# Tuning a minibinder against a bacterial fibronectin type III domain

The target was a fibronectin type III domain-containing protein from the Bacteroidota/Chlorobiota group: MKKNNKENRLLPPANLCANKGDLEGEVNLQWDAVKNANCYVIQKTNRKSKNAWSHIDIVGEARYTVNGLLPDSKYFFRVAAMNGNCQGEWSEEIEKKI

The starting design was a 90-residue minibinder: SARARRFATLLVRGMEYFRENADPESPEDLRARRRFLARMVDRFRALSPEDRRAVQRYAASYEGFFTPEEAENLEENLRREIRELDRALQ

Predicted starting complex, target first:
């Protein structure tokens, strides 16, 4: 096996950041686009353990506005790139208090 | 067009993701799946007639994912899935 799929590897999205959105309960997420990504999976959790991630959405661009978040609550977010049925590694997790 | 191809890819990959990963007993997962589909329907309706036809052709090219009828009636197929999710969320 000459290469172990390194050339088609989906890197973890870098520079995930969260900024307050226009409306109460909104957060604007953005990250660096991942080479070879078709789309991105976005997840959140509000649990201390961070083992119970909830699916937010699948998007084609390196940005997303989360809405419907509870005020005065702390959330963690993560993103992974996908290409075909292959999902890359998760980004660094980012914390945001609403 | 490149826009139509990207749209079809996003649609198929998102639908595959939720079919494989969403817990049908989880209202939160059903709502996320519904949110994705609703956005895709809205965006599809906003496309020009030419781009809508192109999306249908690209969607049909994914082996085994849509029947020919489903690809030809893509919007109605997606709306039907949304209705099923709404029933499950009642």
């Amino acid at each position: 096996m000459k290469k172990n799929n390194k050339e088609n590897r989906l890197l973890p999205p870098a520079n995930l950041c969260a900024n307050k959105g226009d409306l109460e309960g909104e957060v604007n997420l953005q990250w660096d686009a991942v080479k070879n990504a078709n789309c991105y999976v976005i997840q959140k959790t509000n649990r201390k353990s961070k083992n119970a991630w909830s699916h937010i959405d699948i998007v084609g661009e390196a940005r997303y506005t989360v809405n419907g978040l509870l005020p005065d609550s702390k959330y963690f977010f993560r993103v992974a790139a996908m290409n075909g049925n292959c999902q890359g590694e998760w980004s660094e997790e980012i914390e945001k208090k609403i | 067009s490149a826009r139509a191809r990207r749209f079809a890819t996003l649609l198929v990959r998102g639908m595959e993701y939720f079919r494989e990963n969403a817990d049908p007993e989880s209202p939160e997962d059903l709502r996320a799946r519904r949110r994705f589909l609703a956005r895709m329907v809205d965006r599809f309706r906003a496309l020009s007639p030419e781009d809508r036809r192109a999306v249908q052709r690209y969607a049909a090219s994914y082996e085994g994912f849509f029947t020919p009828e489903e690809a030809e009636n893509l919007e109605e197929n997606l709306r039907r899935e949304i209705r099923e999710l709404d029933r499950a969320l009642q």

The site lay mostly on the target's strands, around N38, C39, V41 and the stretch from S54 to V59, with K44 and M82 nearby and loop residues such as G60 and G84 at its edges. The binder met it with two helices. Helix 1 presented T9, L10, R13, Y17, F18 and N21, while helix 2 presented E28, A32, R35, F36 and R39.

All structures and binding effects described here were computed, and none was measured. Each step made one substitution in the binder and was compared with the best design so far.

## Helix 1 across the strands and the G84 loop

Step 1, Y17H, was predicted to be strongly unfavorable for binding. The binder's Y17 had rested on target V41, H55 and I58 and hydrogen-bonded to Q43 and H55. The shorter histidine kept V41, I58 and the bond to H55, but lost Q43 and the packing against H55. Binder L10 also left I58, and N21 lost its backbone hydrogen bond with H55. In this design, the smaller ring apparently left helix 1 less well seated, and tyrosine stayed.

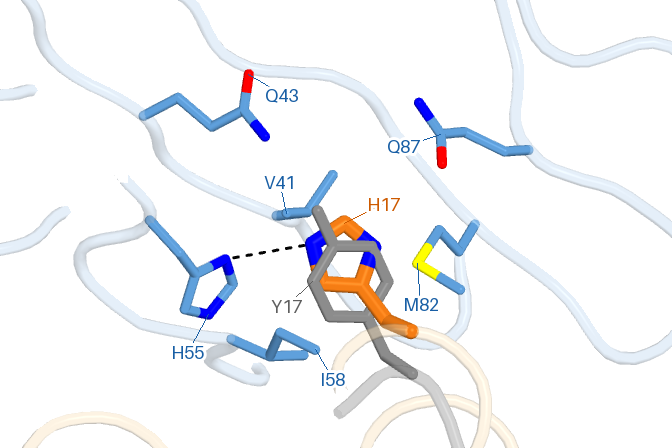
Y17H beside target V41, Q43, H55 and I58, with the old side chain in gray, the new one in orange and target residues in blue. In every panel, a dashed line is a polar contact in that particular model; some don't hold up in repeat predictions, and the text doesn't count them.

Following R13E in step 2, the complex showed improved predicted binding. On helix 1, arginine had only leaned on target G84. Glutamate packed against N38, N83 and G84 and hydrogen-bonded to N38 and the G84 backbone, while binder D29 came to rest on H55. A carboxylate readily accepts hydrogen bonds from amide groups, which plausibly suited this asparagine-rich corner. R13E was carried forward.

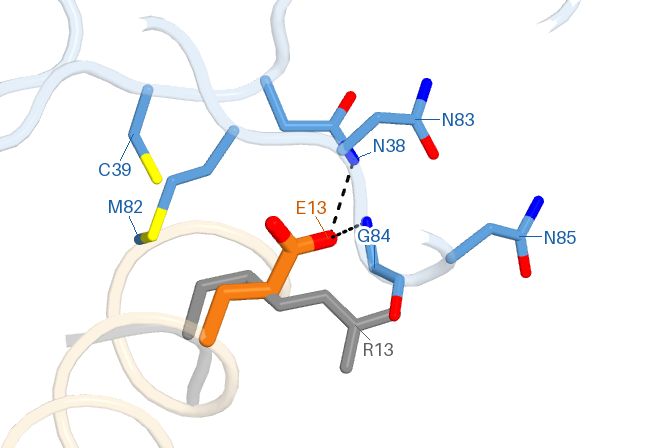
R13E near target N38, N83 and G84.

## Helix 2 along the S54 to V59 stretch

When E28R was introduced in step 3, modelled binding weakened. The binder's E28 had formed a salt bridge with target K44 and both touched and hydrogen-bonded to S54. Arginine kept only the packing on S54 and put a positive charge close to the lysine. Trading attraction for repulsion was the likely cost, and glutamate stayed.

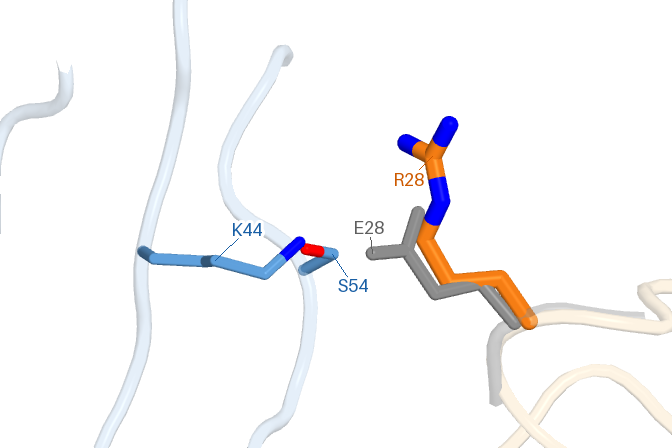
E28R with target K44 and S54.

Against the best design so far, the R35Y variant of step 4 lost on predicted affinity. Binder R35 had lain against target D57 and hydrogen-bonded to the I56 backbone. Tyrosine kept the D57 contact but not the bond. Binder D29 gained a hydrogen bond to H55, while N21 lost its own. The flexible arginine was probably better able to reach the backbone, and its charge suited the neighboring aspartate.

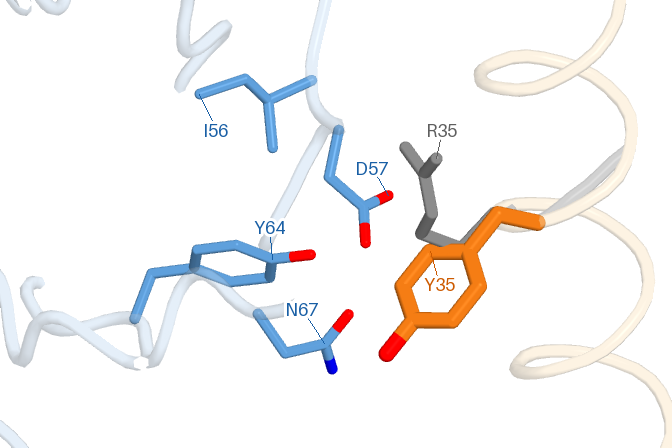
R35Y with target I56 and D57.

The short version for step 5, R43E: likely much worse binding. Binder R43, farther along helix 2, had only grazed target E61, yet the variant could not be placed on the target with confidence. A negative charge near E61 may have been repelled, but so faint a contact did not explain so large an effect.

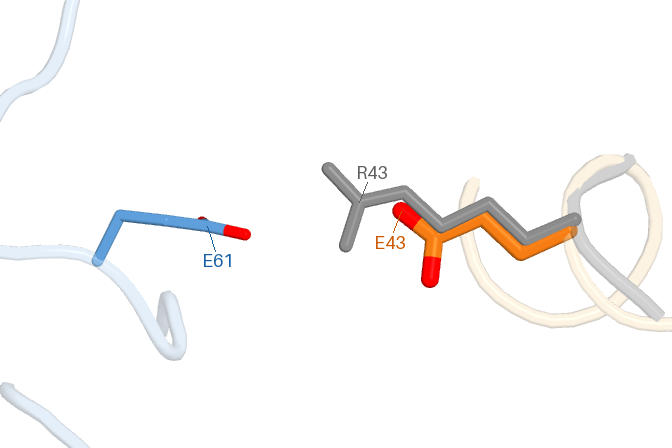
R43E overlaid on the earlier design's pose, near target E61.

## The surface around I58

Step 6, F36Y, was computed to be highly unfavorable for binding. On helix 2, phenylalanine and tyrosine both packed on target I58, and the only contact lost was between binder D29 and H55. That hardly accounted for the drop. The added hydroxyl may have been crowded or left without a hydrogen-bond partner.

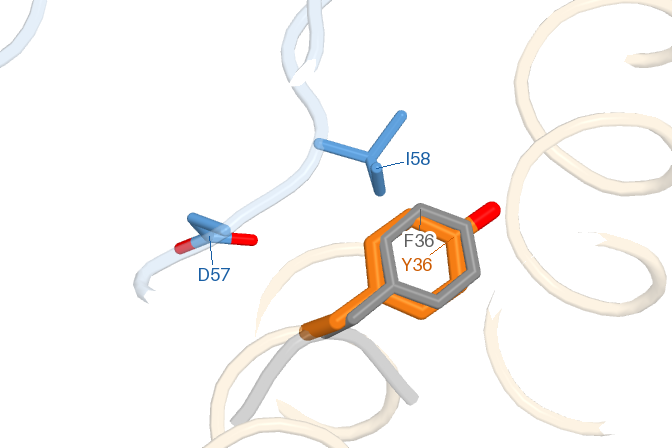
F36Y beside target D57 and I58.

Following Y17R in step 7, predicted binding was severely impaired. In the best design so far, binder Y17 covered target V41, H55, I58 and M82 and hydrogen-bonded to Q43 and H55. With arginine, no reliable complex emerged. A long, charged side chain was presumably a poor replacement for a ring on this largely nonpolar patch.

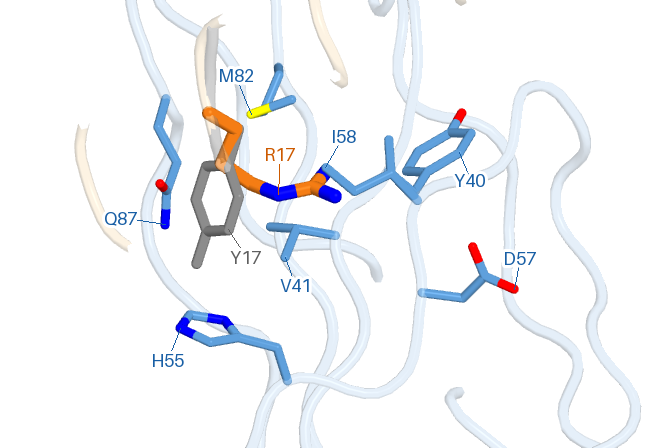
Y17R superimposed on the earlier design's pose, with target V41, H55, I58 and M82.

When F36R was introduced in step 8, binding was expected to weaken sharply. Arginine kept the phenylalanine's contact with target I58 and added a salt bridge to D57 and a hydrogen bond to the I58 backbone. However, the binder shifted, with L10 leaving C39 and G60 and E13 leaving N83. New polar contacts on one helix seemingly could not pay for unseating the other. Together with F36Y, this suggested that position 36 preferred a wholly nonpolar side chain.

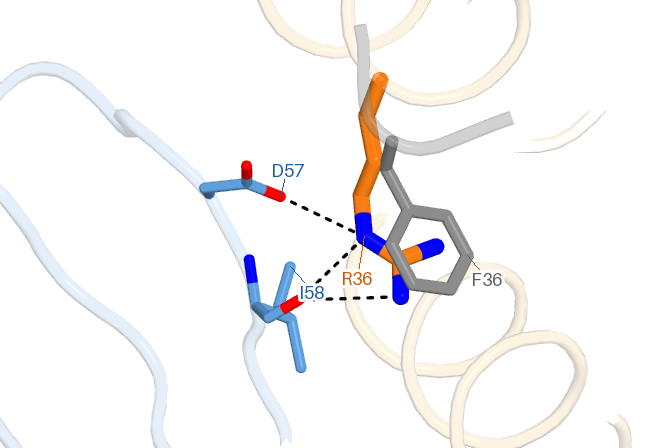
F36R next to target D57 and I58.

Against the best design so far, the L10F variant of step 9 lost heavily on predicted affinity. On helix 1, leucine had fitted against target C39, V59 and G60. Phenylalanine kept C39 and V59 and reached I58, but gave up G60. Binder T9 came off N38, although D29 gained a hydrogen bond to the H55 backbone. The rigid ring was probably too bulky to let this part of the helix lie close.

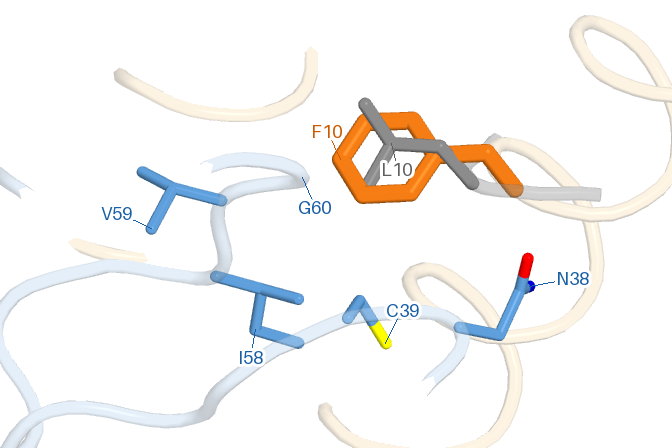
L10F among target C39, I58, V59 and G60.

## Around H55 and its neighbors

The short version for step 10, A32I: likely worse binding. The small methyl group of binder A32 had tucked against target H55 and I56, whereas isoleucine touched only H55. Binder L10, E28 and D29 also lost their packing on C39, S54 and H55, respectively. The larger, branched side chain may have acted as a wedge between helix 2 and the strand.

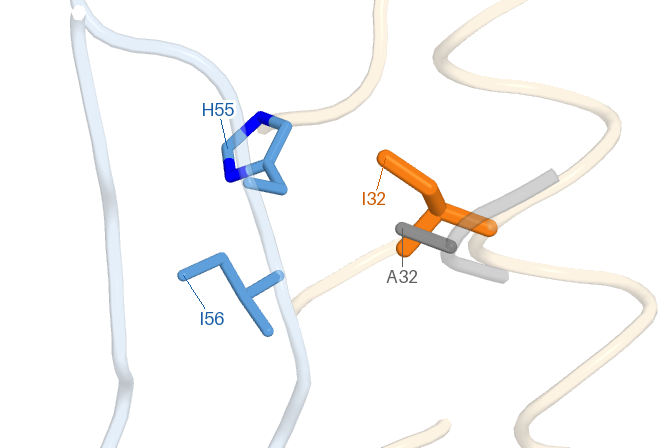
A32I against target H55 and I56.

Step 11, Y17K, was predicted to be very unfavorable for binding. As with arginine, no dependable placement of the binder was found once the tyrosine's contacts with target V41, Q43, H55, I58 and M82 were taken away. Lysine has no flat face to lay on such a patch, and burying its charge there would probably be costly.

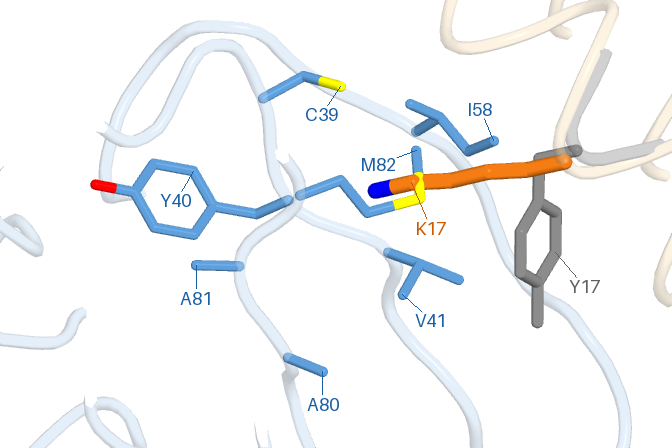
Y17K laid onto the earlier design's pose, near target V41, I58 and M82.

Following D29L in step 12, the complex showed impaired binding in the model. On helix 2, both aspartate and leucine packed on target H55. The losses came elsewhere: binder F18 and N21 let go of H55, and the salt bridge from E28 to K44 disappeared. Leucine may have disturbed its neighbors, and it could not offer the histidine a polar partner.

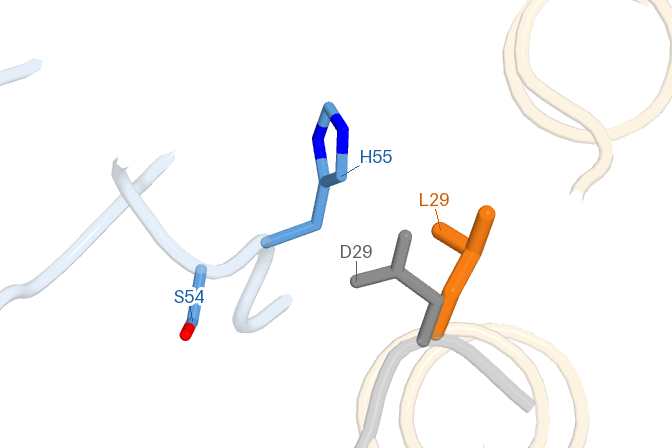
D29L beside target S54 and H55.

When E28L was introduced in step 13, predicted binding was left essentially unchanged. Leucine gave up the salt bridge to target K44 and the hydrogen bond to S54, which it merely brushed, and binder F18 lost contact with H55. The salt bridge thus looked dispensable, suggesting that E28R had suffered mainly from its positive charge. With nothing gained, glutamate stayed.

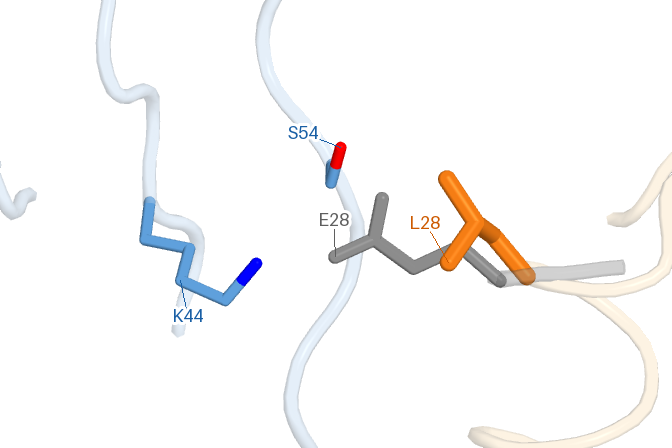
E28L near target K44 and S54.

Against the best design so far, the Y17H variant of step 14 won on predicted affinity. Histidine again lost target Q43 and the packing on H55, but held V41, I58 and M82 and hydrogen-bonded to H55. Binder D29 gained hydrogen bonds to both the side chain and backbone of H55, while L10 lost G60 and N21 lost its backbone bond with H55.

The same substitution had fared far worse in step 1, and the only sequence difference was R13E. With E13 holding the G84 loop, the smaller ring may have been able to settle on M82 and let D29 engage H55. Y17H was carried forward alongside R13E.

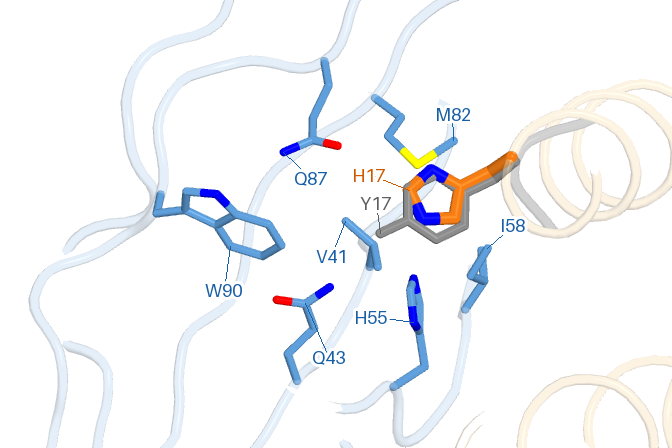
Y17H with target V41, Q43, H55, I58 and M82.

The short version for step 15, A22L: likely no change. Binder A22, in the loop after helix 1, had scarcely reached target H55, and leucine made no consistent contact with the target. The extra nonpolar surface apparently had nothing to cover, so alanine stayed.

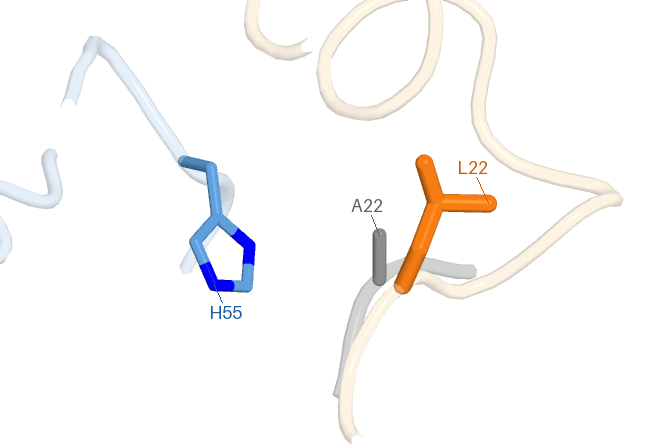
A22L near target H55.

Step 16, A32T, was modelled as strongly unfavorable for binding. Threonine kept the alanine's packing on target H55 and I56 and added a hydrogen bond to the H55 backbone, and binder L10 gained I58. However, D29 lost its hydrogen bonds to H55, and E28 lost its packing on S54. Threonine and isoleucine both branch close to the backbone, which takes up room and suits helices less well than alanine. Either effect could have unsettled this contact.

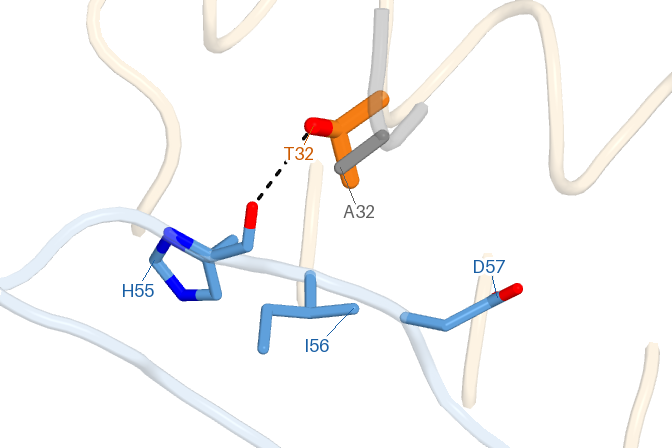
A32T alongside target H55, I56 and D57.

## Helix 1 from I58 to the G84 loop

Following F18H in step 17, computed binding was greatly impaired. Binder F18 had packed on target H55 and I58, and the histidine variant gave no trustworthy arrangement of the complex. A smaller, more polar ring probably could not supply the hydrophobic packing needed here, even though histidine had been favored one position away.

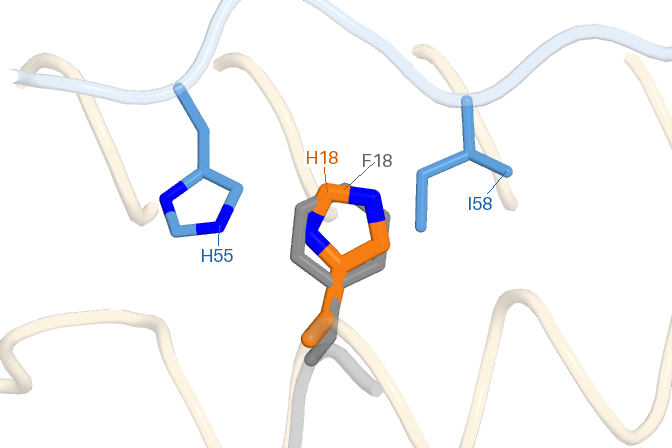
F18H placed on the earlier design's pose, with target H55 and I58.

When F18Y was introduced in step 18, binding was predicted to stay about the same. Tyrosine preserved the packing on target H55 and I58, and its hydroxyl added no bond to the target. The six-membered ring therefore seemed to be what mattered. Phenylalanine was retained.

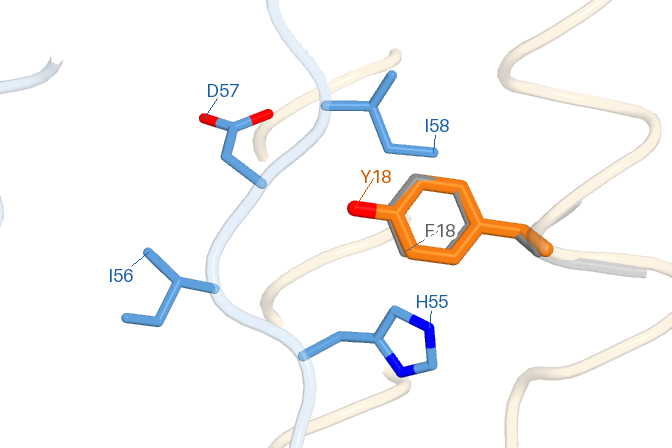
F18Y with target H55, I56 and I58.

Against the best design so far, the E13P variant of step 19 tied on predicted affinity. Proline kept only the packing on target G84, losing N38, N83 and the glutamate's hydrogen bonds, while binder L10 gained I58. This was surprising, since proline usually strains a helix, and the contacts did not fully explain it. The benefit of R13E may have owed as much to removing arginine as to adding hydrogen bonds. Glutamate stayed.

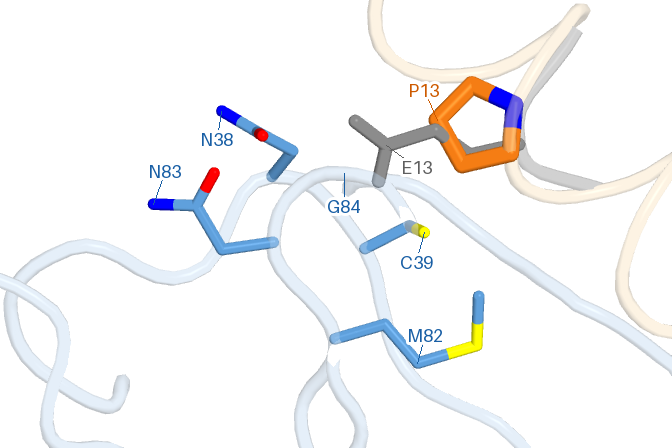
E13P near target N38, N83 and G84.

## The whole interface

The best design overall was R13E+Y17H, which had a confidently modelled interface and was predicted to bind better than the starting design: SARARRFATLLVEGMEHFRENADPESPEDLRARRRFLARMVDRFRALSPEDRRAVQRYAASYEGFFTPEEAENLEENLRREIRELDRALQ

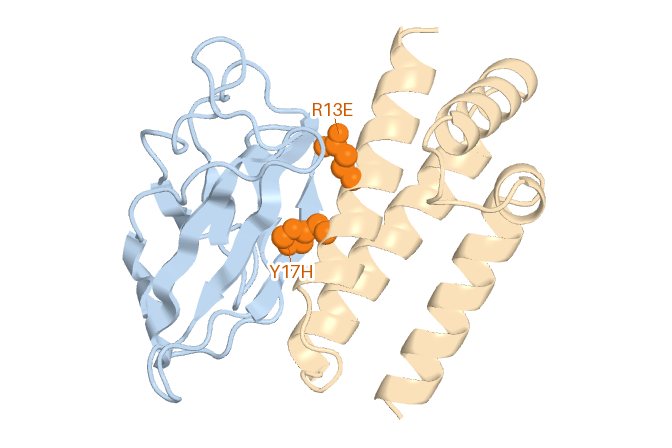
The final complex, with the target in pale blue, the binder in pale orange and the side chains that differ from the start as orange spheres.

The predictions favored close, mostly nonpolar packing on the target's strands. That meant leucine at binder position 10 against C39 and V59, phenylalanine or tyrosine at 18 against H55 and I58, phenylalanine at 36 on I58, and a small alanine at 32 against H55 and I56. Position 17 called for a ring over V41, I58 and M82 that could also hydrogen-bond to H55, with histidine preferred only once R13E was present.

Around that core, the models favored aspartate at 29 for target H55 and arginine at 35 for the I56 backbone and D57. Binder R39 also paired with D57, though it was never varied. Glutamate at 13 suited N38 and the G84 loop, but proline did about as well, as did leucine in place of glutamate at 28.

The predictions argued against positive charge at binder positions 17 and 28, glutamate at 43, polar groups at 36, histidine at 18, and added bulk at 10 or 32. They favored side chains that let both helices stay seated, even over ones that offered an extra hydrogen bond or salt bridge.